User: The target is phosphoglycolate phosphatase from Rhodobacterales: MSGALVFDLDGTLVDSAPDLHAAANRMLADVGAMPLTLQRLTSFIGHGIPNLVRLVMEDRGIPASRSAEMNAAMLTHYTASPATLTRPYGHVPETLAALKAGGYRLGVCTNKLRAPSISILEALDLLRFFDVVIGGDSLPEKKPDPAPLQAAFAALAAPRLLYIGDSEVDAETARRADVPFALYAHGYRKTPAEELPHLFVFEDFLSLPGRIDAMKADMPS

The starting nanobody, numbered sequentially along its chain, is: QVQLVESGGGLVQPGGSLRLSCAASRSGSRFIYAGWYRQAPGKERESVASHASDGTTNYADSVKGRFTISRDNAKNTVYLQMNSLKPEDTAVYYCTTLSNVTEKASWGQGTQVTVSS

Backbone model:
């Protein structure tokens, strides 16, 4: 048994910011507010749609009393088109195939709702690699609570080898779950990589299988 | 699809103990994750304790050393042993389980715990 590997979705496997941006700007248009830039919206990704909507509302000065209305609109707009502009990061499909061929069990742990996560993975022909998808609504807890990651590993029923993610939320989740963490350099992180706990940082998914092999060679038995 | 039934709540004095149970209605179901949660009046629901099928457990800081989560696989039941109870533990306690990786976790109806002199 080669072990279990769990991945974050947004900012790790896929660049989903363009679709979230389009949905958020449709939500803003519904209430006559000015649109956000892609860069500004991207800075709000990581803790799920309710948190993203809260930050958008604060940024645009929309009263908190409208939170339920705005969340409903965002969810409607995003779930109607979650996979139109979203693309895998470079070499993700090839890397997932190589890891499966190497005997690893693969899972996803994301704060994104499960249904749109599945839709994105299906549309991009990535779903077939994963034995479990834990979404933001799969459990009451969301990352950085360790529970979603622990559930993902439990479902894979293999040694808990590595969590792969791109952000502060992922690093803290891995720390709380006591799981080794690999940091993908190019997602939505705002904090310098050296300030986040990680086993290693990688920039190219093609390098990931070799980094995992090296990590395993150094592990005590 | 899976129905959960919490039981074991009640009125207890500070320092007392209670044992909560959470039983799944469908026999043969195995959970990959189970948790106990609580909600006090006017507060948000919060995690209390959790147990993954690989043996991993977690506890809220406020209950560490006082509460113990366990399970009985033969009975498909999850327990919460609550010792040294305090008035701030007063809440409705809910369990949830995740037994199907394709669906959301199931919720029970809750059981009231009241800690009062």
């Amino acid at each position: 048994m080669s072990g279990a590997l769990v991945f974050d979705l947004d900012g790790t496997l896929v660049d989903s910011a363009p679709d979230l941006h389009a949905a958020a700007n449709r939500m803003l248009a519904d209430v006559g507010a000015m649109p956000l830039t892609l860069q500004r919206l991207t800075s709000f990704i990581g803790h799920g749609i309710p948190n993203l909507v809260r930050l958008v509302m604060e940024d645009r000065g929309i009263p908190a009393s409208r939170s339920a209305e705005m969340n409903a609109a965002m969810l409607t707009h995003y779930t109607a088109s979650p996979a139109t502009l979203t693309r895998p990061y470079g070499h993700v499909p090839e890397t997932l195939a190589a890891l499966k061929a190497g005997g690893y069990r693969l899972g996803v742990c994301t704060n994104k709702l499960r249904a749109p996560s599945i839709s994105i993975l299906e549309a991009l022909d990535l779903l077939r690699f994963f034995d479990v998808v834990i979404g933001g609504d799969s459990l009451p807890e969301k990352k950085p609570d360790p529970a979603p990651l622990q559930a993902a590993f439990a479902a894979l029923a293999a040694p808990r080898l590595l969590y792969i993610g791109d952000s502060e939320v992922d690093a803290e989740t891995a720390r709380r779950a006591d799981v080794p963490f690999a940091l993908y350099a190019h997602g939505y992180r705002k904090t310098p990589a050296e300030e986040l706990p990680h086993l290693f940082v990688f920039e190219d998914f093609l390098s990931l299988p070799g980094r995992i092999d090296a990590m395993k060679a150094d592990m005590p038995s | 699809q899976v129905q959960l039934v919490e039981s074991g709540g009640g009125l207890v004095q500070p320092g007392g103990s209670l044992r909560l149970s959470c039983a799944a209605s469908r026999s043969g179901s195995r959970f990959i994750y189970a948790g106990w949660y609580r909600q006090a009046p006017g507060k948000e629901r919060e995690s209390v304790a959790s147990h993954a099928s690989d043996g991993t457990t977690n506890y809220a800081d406020s209950v560490k050393g006082r509460f113990t989560i366990s399970r009985d696989n033969a009975k498909n039941t999850v327990y919460l042993q609550m010792n040294s109870l305090k008035p701030e533990d007063t809440a409705v306690y809910y369990c949830t389980t995740l037994s199907n990786v394709t669906e959301k976790a199931s919720w029970g109806q809750g059981t009231q715990v009241t800690v009062s002199s």

Expert: Every structure and binding outcome here is a prediction, with no experimental measurement behind it.

User: Could aspartate in place of the binder's Ser53 weaken the interaction with the target?

Expert: Yes, it is predicted to weaken it greatly. Ser53, in CDR2, only grazes the target's Ala154, and the mutant has no reliable pose. A charge may be unwelcome beside that nonpolar helix residue. The starting design remains the template, the design that each mutant is built on and compared with.

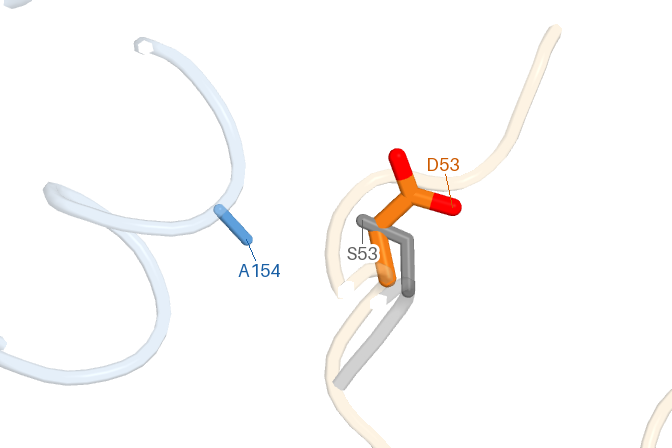
Aspartate in place of Ser53 near Ala154, with the old side chain gray, the new one orange and target residues blue. Only one of the repeated predictions is pictured each time, with dashes for its possible hydrogen bonds; the text follows the consensus of the predictions, so the two can differ.

User: If I introduce valine in place of Ile32, phenylalanine in place of Asp54 and valine in place of Thr56, does binding go down?

Expert: Yes, predicted binding drops sharply. In the template, Ile32 of CDR1 rests on the target's Ala155. In CDR2, Asp54 brushes the target's Ala154 and Arg160, and Thr56 lies against its Gln150. The mutant cannot be placed with confidence, and the three effects cannot be separated.

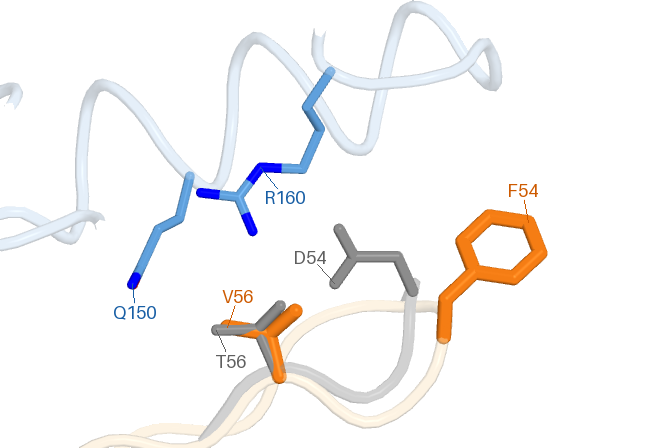
Valine in place of Thr56 and phenylalanine in place of Asp54, overlaid on the template's pose near the target's Gln150 and Arg160.

User: Tag the mutant with leucine in place of Ile32 as better, worse or a tie.

Expert: Worse, by prediction. Ile32 meets the target's Ala155, whereas the leucine mutant's pose is uncertain. The two side chains are equally large and similarly hydrophobic, so isoleucine's branching near the backbone may matter.

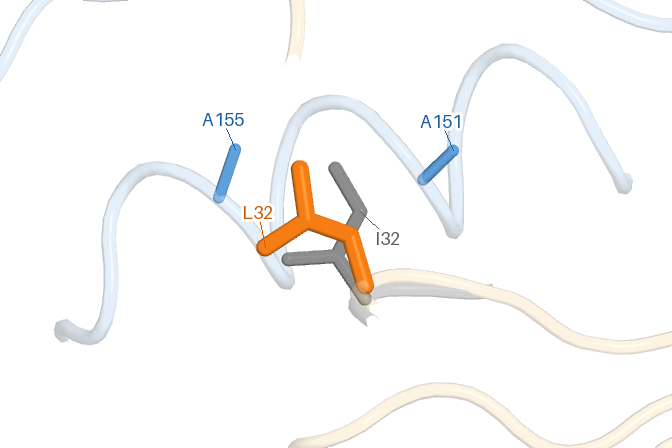
Leucine in place of Ile32, beside the target's Ala151 and Ala155.

User: What is the expected affinity change with isoleucine in place of Leu98?

Expert: A large predicted decrease. Leu98, in CDR3, makes a hydrophobic contact with the target's Leu139, and no dependable pose emerges with isoleucine. Moving the branch point may spoil that fit or the shape of the binder's loop.

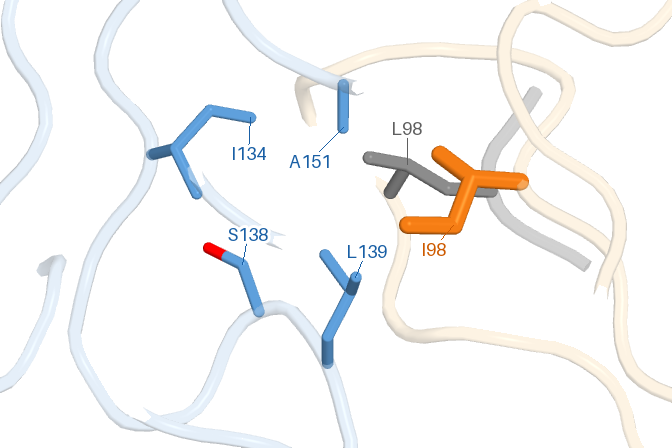
Isoleucine in place of Leu98, with the target's Ile134, Ser138, Leu139 and Ala151.

User: Could serine in place of Asp54 weaken the interaction?

Expert: Yes, the predicted weakening is large. Asp54 has only a glancing contact with the target's Ala154 and Arg160, yet serine leaves the docking unresolved. The contacts do not explain so large a loss, though aspartate may help shape the CDR2 turn.

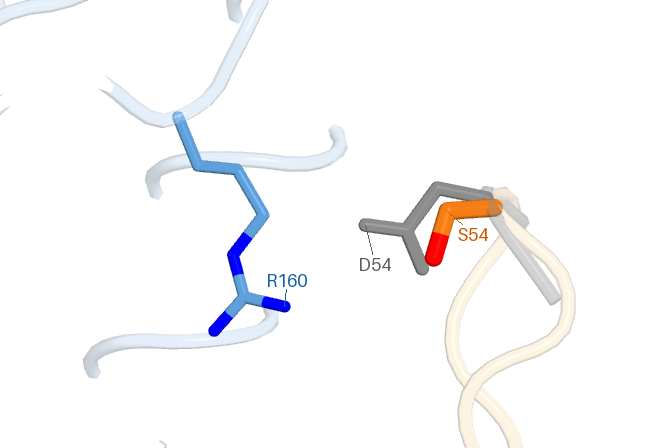
Serine in place of Asp54, overlaid on the template's pose near the target's Arg160.

User: So if I introduce lysine in place of Ala52, does binding go down?

Expert: Yes, it is expected to drop steeply. Ala52, in CDR2, just reaches the target's Ala154, and the lysine mutant finds no convincing pose. Burying a charge against this alanine-rich helix would probably be costly.

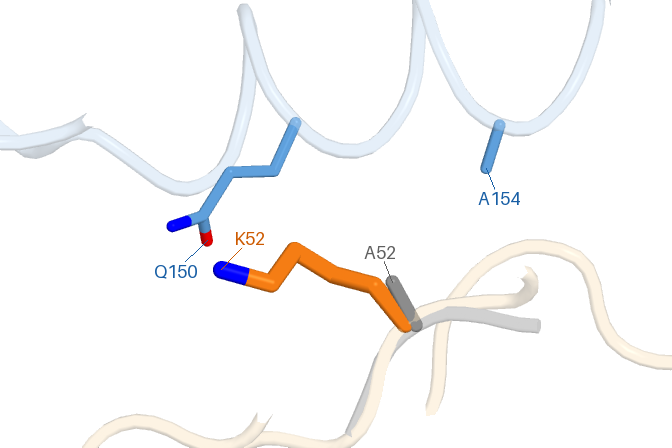
Lysine in place of Ala52, overlaid on the template's pose by the target's Gln150 and Ala154.

User: How would you tag tyrosine in place of Thr102: better, worse or a tie?

Expert: A predicted tie. This CDR3 position keeps its backbone hydrogen bond to the target's Arg114, and tyrosine adds packing against that residue. Elsewhere, the binder's framework Ser47 loses its hydrogen bond to the target's Glu141, perhaps offsetting the gain. The template keeps threonine.

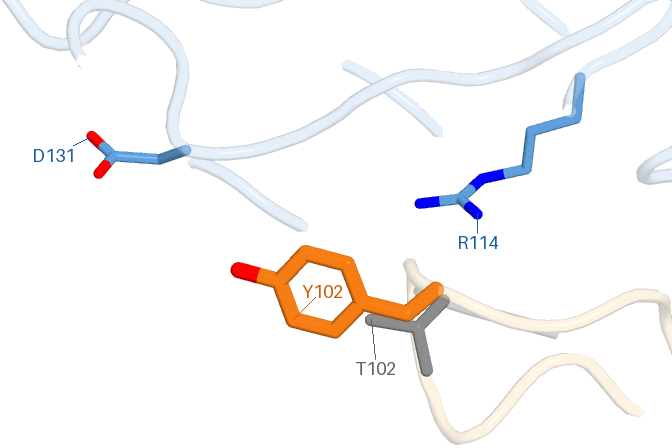
Tyrosine in place of Thr102, with the target's Arg114 and Asp131.

User: What affinity change is expected from arginine in place of Ile32?

Expert: A large decrease, as modelled. Isoleucine offers the target's Ala155 a compact nonpolar surface, while arginine yields no trustworthy pose. Along with the leucine result, this suggests that the position is sensitive to shape and probably to charge.

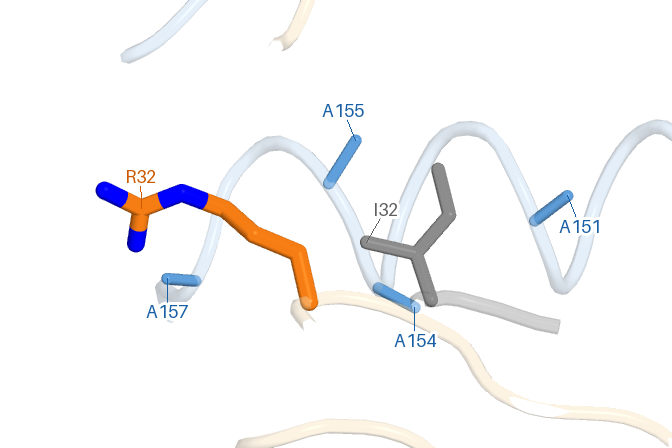
Arginine in place of Ile32, near the target's Ala151, Ala154, Ala155 and Ala157.

User: Could leucine in place of Ile32, aspartate in place of Ser53 and isoleucine in place of Thr96 together weaken the interaction?

Expert: Yes, they likely weaken it a great deal. The original residues touch the target's Ala155, Ala154 (lightly) and Pro140, respectively, and the mutant's placement is unclear. The first two mutations each hurt alone, so this says little about position 96 in CDR3.

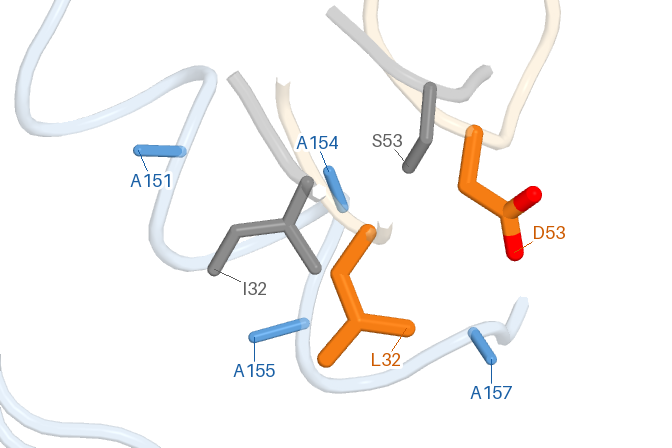
Leucine in place of Ile32 and aspartate in place of Ser53, by the target's Ala151, Ala154, Ala155 and Ala157.

User: If I introduce arginine in place of Ser53, does binding go down?

Expert: Yes, predicted binding drops. Serine's light touch on the target's Ala154 gives way to an uncertain pose. Both charges fare poorly here, so a small neutral side chain may suit this spot.

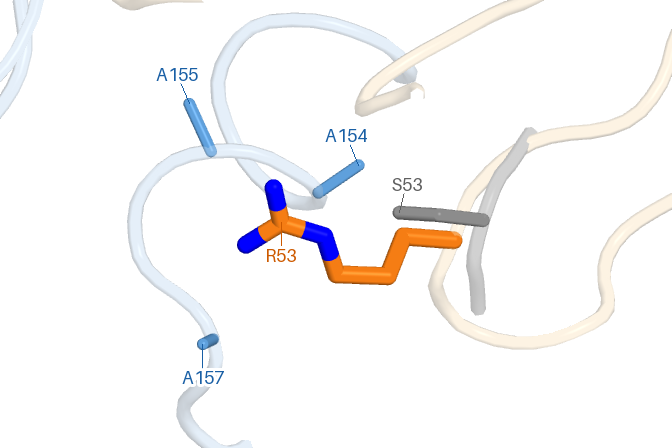
Arginine in place of Ser53, near the target's Ala154, Ala155 and Ala157.

User: Is threonine in place of Tyr33, with phenylalanine in place of Asn58 and tyrosine in place of Thr102, better, worse or a tie?

Expert: Worse, in the prediction. Tyr33, in CDR1, covers the target's Leu139, Ala147 and Ala151, while the smaller threonine reaches only Gln150 and Ala151. Phe58, in CDR2, trades asparagine's hydrogen bond to the target's Gln150 for packing there and on Ala177. Tyr102 leans on the target's Arg114 without the backbone hydrogen bond.

The binder's Ser50, Ala52 and Thr56 gain contacts with Gln150, but its Tyr37, Ser47 and Lys104 lose links to the target's Pro140, Glu141 and Asp137, respectively. The binder seems to shift toward the helix at the expense of that loop. Since Tyr102 alone ties, one or both of the other mutations are the likelier cause.

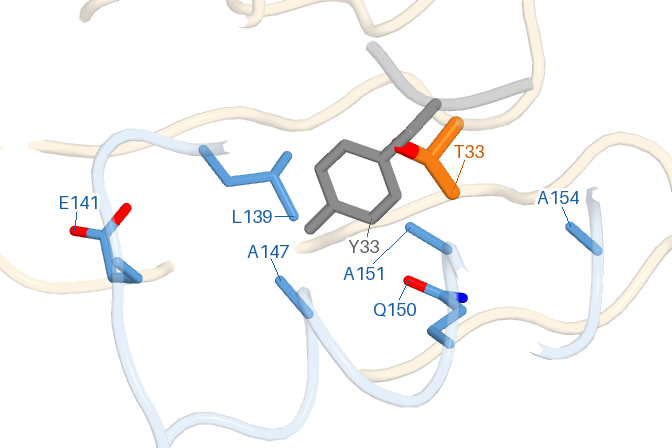
Threonine in place of Tyr33, with target residues including Leu139, Ala147, Gln150 and Ala151.

User: What is the expected affinity change for tryptophan in place of Asp54?

Expert: A large computed decrease. Aspartate skims the target's Ala154 and Arg160, and the tryptophan mutant has no well-defined pose. Small serine also fares badly, so bulk is unlikely to be the whole explanation. Aspartate's particular shape or polarity may count.

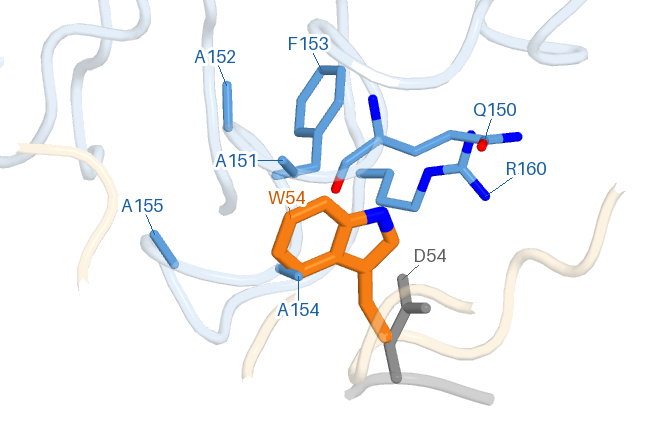
Tryptophan in place of Asp54, overlaid on the template's pose by the target's Gln150 to Ala155 and Arg160.

User: Could aspartate in place of Thr102 weaken the interaction?

Expert: Unlikely; it is predicted to strengthen it, and this mutant becomes the template. The contacts do not show why. Asp102 has no persistent partner, and the backbone hydrogen bonds from the binder's positions 101 and 102 to the target's Arg114 disappear. The binder's Ser47 and Thr96 also let go of the target's Glu141 and Pro140. Longer-range attraction to the positive Arg114 is one possibility.

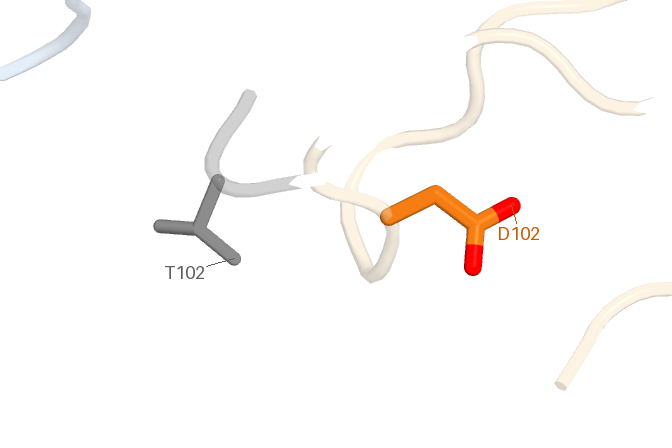
Aspartate in place of Thr102, with the old binder overlaid on the new pose and no target residue near enough to draw.

User: So if I introduce phenylalanine in place of Ala52, does binding go down?

Expert: No, predicted binding goes up greatly, making this the new template. Alanine hardly reaches the target's Gln150 and Ala154, whereas the ring lies across Ala147, Gln150 and Ala151. Small alanines probably leave a shallow nonpolar patch on the helix that suits a flat ring and not lysine's charge.

The gain comes even though the binder's Tyr33 leaves the target's Ala147 and its Leu98 leaves Leu139. The binder's Lys104 also gives up its salt bridge to the target's Asp137 and settles against Ser138.

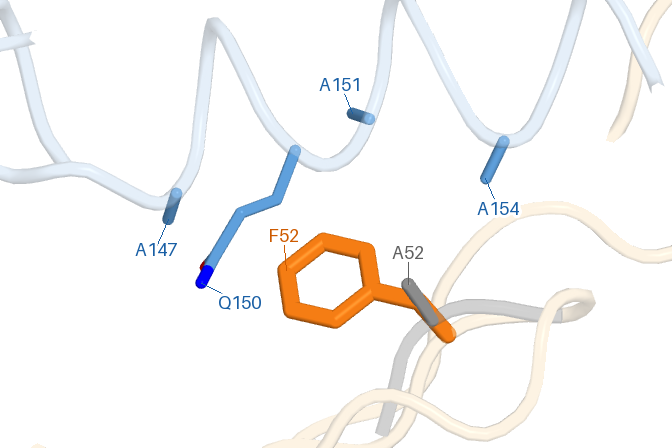
Phenylalanine in place of Ala52, with the target's Ala147, Gln150, Ala151 and Ala154.

User: Tag lysine in place of Asp54 as better, worse or a tie.

Expert: Predicted to be far worse. In this template, Asp54 sits against the target's Ala154, while lysine contacts Ala157 instead. Repulsion from the target's Arg160 may contribute, but the losses with neutral serine and tryptophan suggest that aspartate's shape matters too.

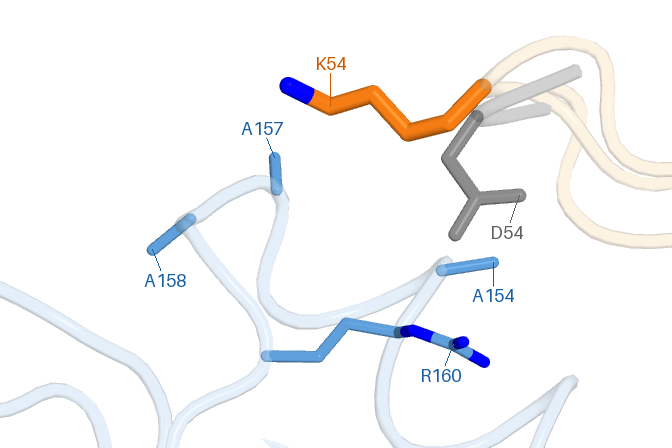
Lysine in place of Asp54, near the target's Ala154, Ala157, Ala158 and Arg160.

User: What affinity change is expected with arginine in place of Ser53, valine in place of Thr56 and arginine in place of Asn100?

Expert: A predicted decrease. Positions 53 and 56 stay on the fringe of the interface. In CDR3, Asn100 has no lasting contact, while Arg100 hydrogen-bonds to the backbone of the target's Asp131 and Ala155. However, the binder's Ile32 loses the target's Ala151, and its Glu103 and Lys104 lose Ser138. Arg53 hurts the starting design by itself and is a suspect, but this mutant cannot isolate it.

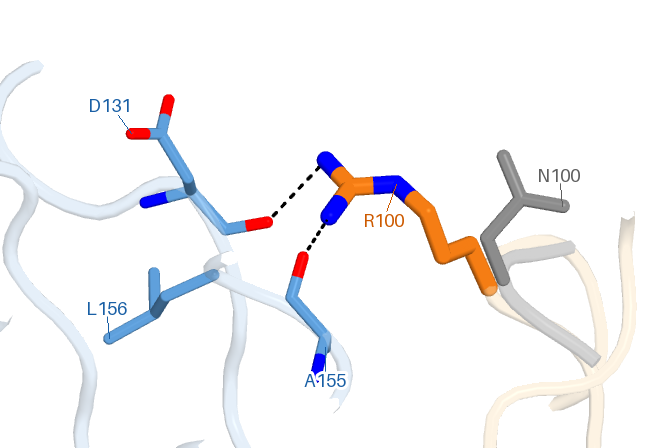
Arginine in place of Asn100, with the target's Asp131, Ala155 and Leu156.

User: Could phenylalanine in place of Ile32, valine in place of Phe52 and glycine in place of Asp54 weaken the interaction?

Expert: Yes, they are expected to weaken it severely. Phe32 adds the target's Ala154 to isoleucine's contacts, Val52 loses the ring's contact with Ala151, and Gly54 trades packing on Ala154 for a backbone hydrogen bond to Arg160. The binder's Tyr33 gains the target's Pro140 and Glu141, but its Tyr37 stops packing on Glu141 and its Asn58 loses the hydrogen bond to Gln150. Removing the ring at 52 plausibly costs much, though all three positions are sensitive.

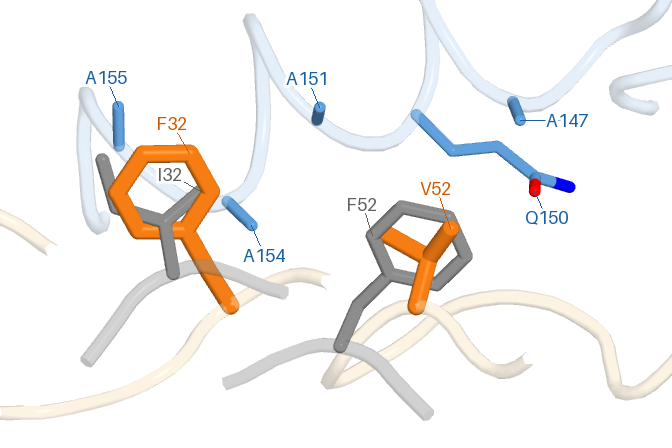
Valine in place of Phe52 and phenylalanine in place of Ile32, with the target's Ala147, Gln150, Ala151, Ala154 and Ala155.

User: If I introduce asparagine in place of Asp54, valine in place of Thr56 and proline in place of Lys104, does binding go down?

Expert: No, predicted binding goes up, and all three mutations enter the template. Asn54, nearly aspartate's shape without the charge, stays against the target's Ala154. Val56 packs against the target's Gln150, which threonine only brushes in the previous template. Pro104 has less contact than lysine with the target's Ser138, but may stiffen CDR3.

The binder's Glu103 loses its backbone hydrogen bond to Ser138. Meanwhile, its Ile32 gains the target's Ala154, and its Val101 meets Ile134 and regains the backbone hydrogen bond to Arg114. No single mutation can take the credit.

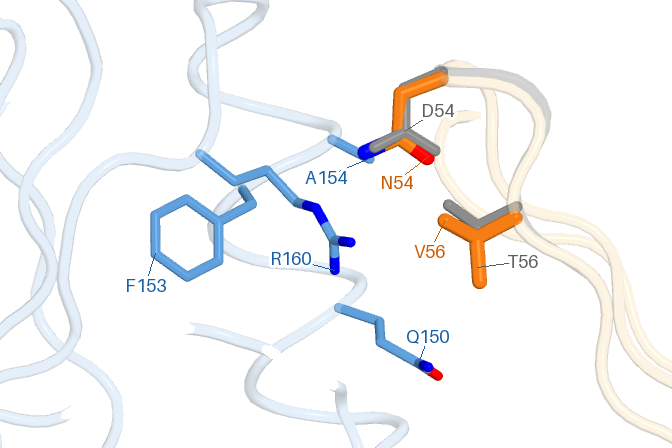
Asparagine in place of Asp54 and valine in place of Thr56, with the target's Gln150, Phe153, Ala154 and Arg160.

User: Which design is best overall, and what does this target want from a binder?

Expert: The best carries Phe52, Asn54, Val56, Asp102 and Pro104. It has a confidently modelled interface and is predicted to bind far better than the start. Its sequence is: QVQLVESGGGLVQPGGSLRLSCAASRSGSRFIYAGWYRQAPGKERESVASHFSNGVTNYADSVKGRFTISRDNAKNTVYLQMNSLKPEDTAVYYCTTLSNVDEPASWGQGTQVTVSS

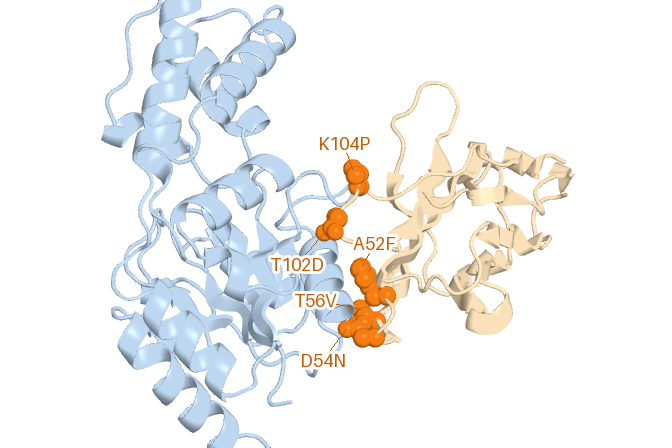
The final complex, with the target pale blue, the binder pale orange and side chains that differ from the start as orange spheres.

The predictions favor nonpolar cover for the target's helix from Ala147 to Ala155, above all an aromatic ring at binder position 52, alongside isoleucine at 32. Around these, they favor a small neutral residue at 53 and aspartate's shape at 54, with asparagine acceptable in combination. The binder's Val56 packs on the target's Gln150, and its Asn58 hydrogen-bonds to that residue.

On the target's loop, the favored design keeps aromatic side chains: Tyr33 on Leu139, and framework Tyr37 and Trp107 on Pro140, with Tyr37 also hydrogen-bonding to Glu141. In CDR3, Val101 and Ala105 make backbone hydrogen bonds to the target's Arg114 and Ser138. An acidic side chain is favored at 102, and in this design it forms a salt bridge with Arg114.

The predictions argue against lysine at 52, either charge at 53, arginine at 32, and serine, tryptophan or lysine at 54. They also discourage treating leucine and isoleucine as interchangeable at 32 or 98, where even that small change of shape lowers predicted binding.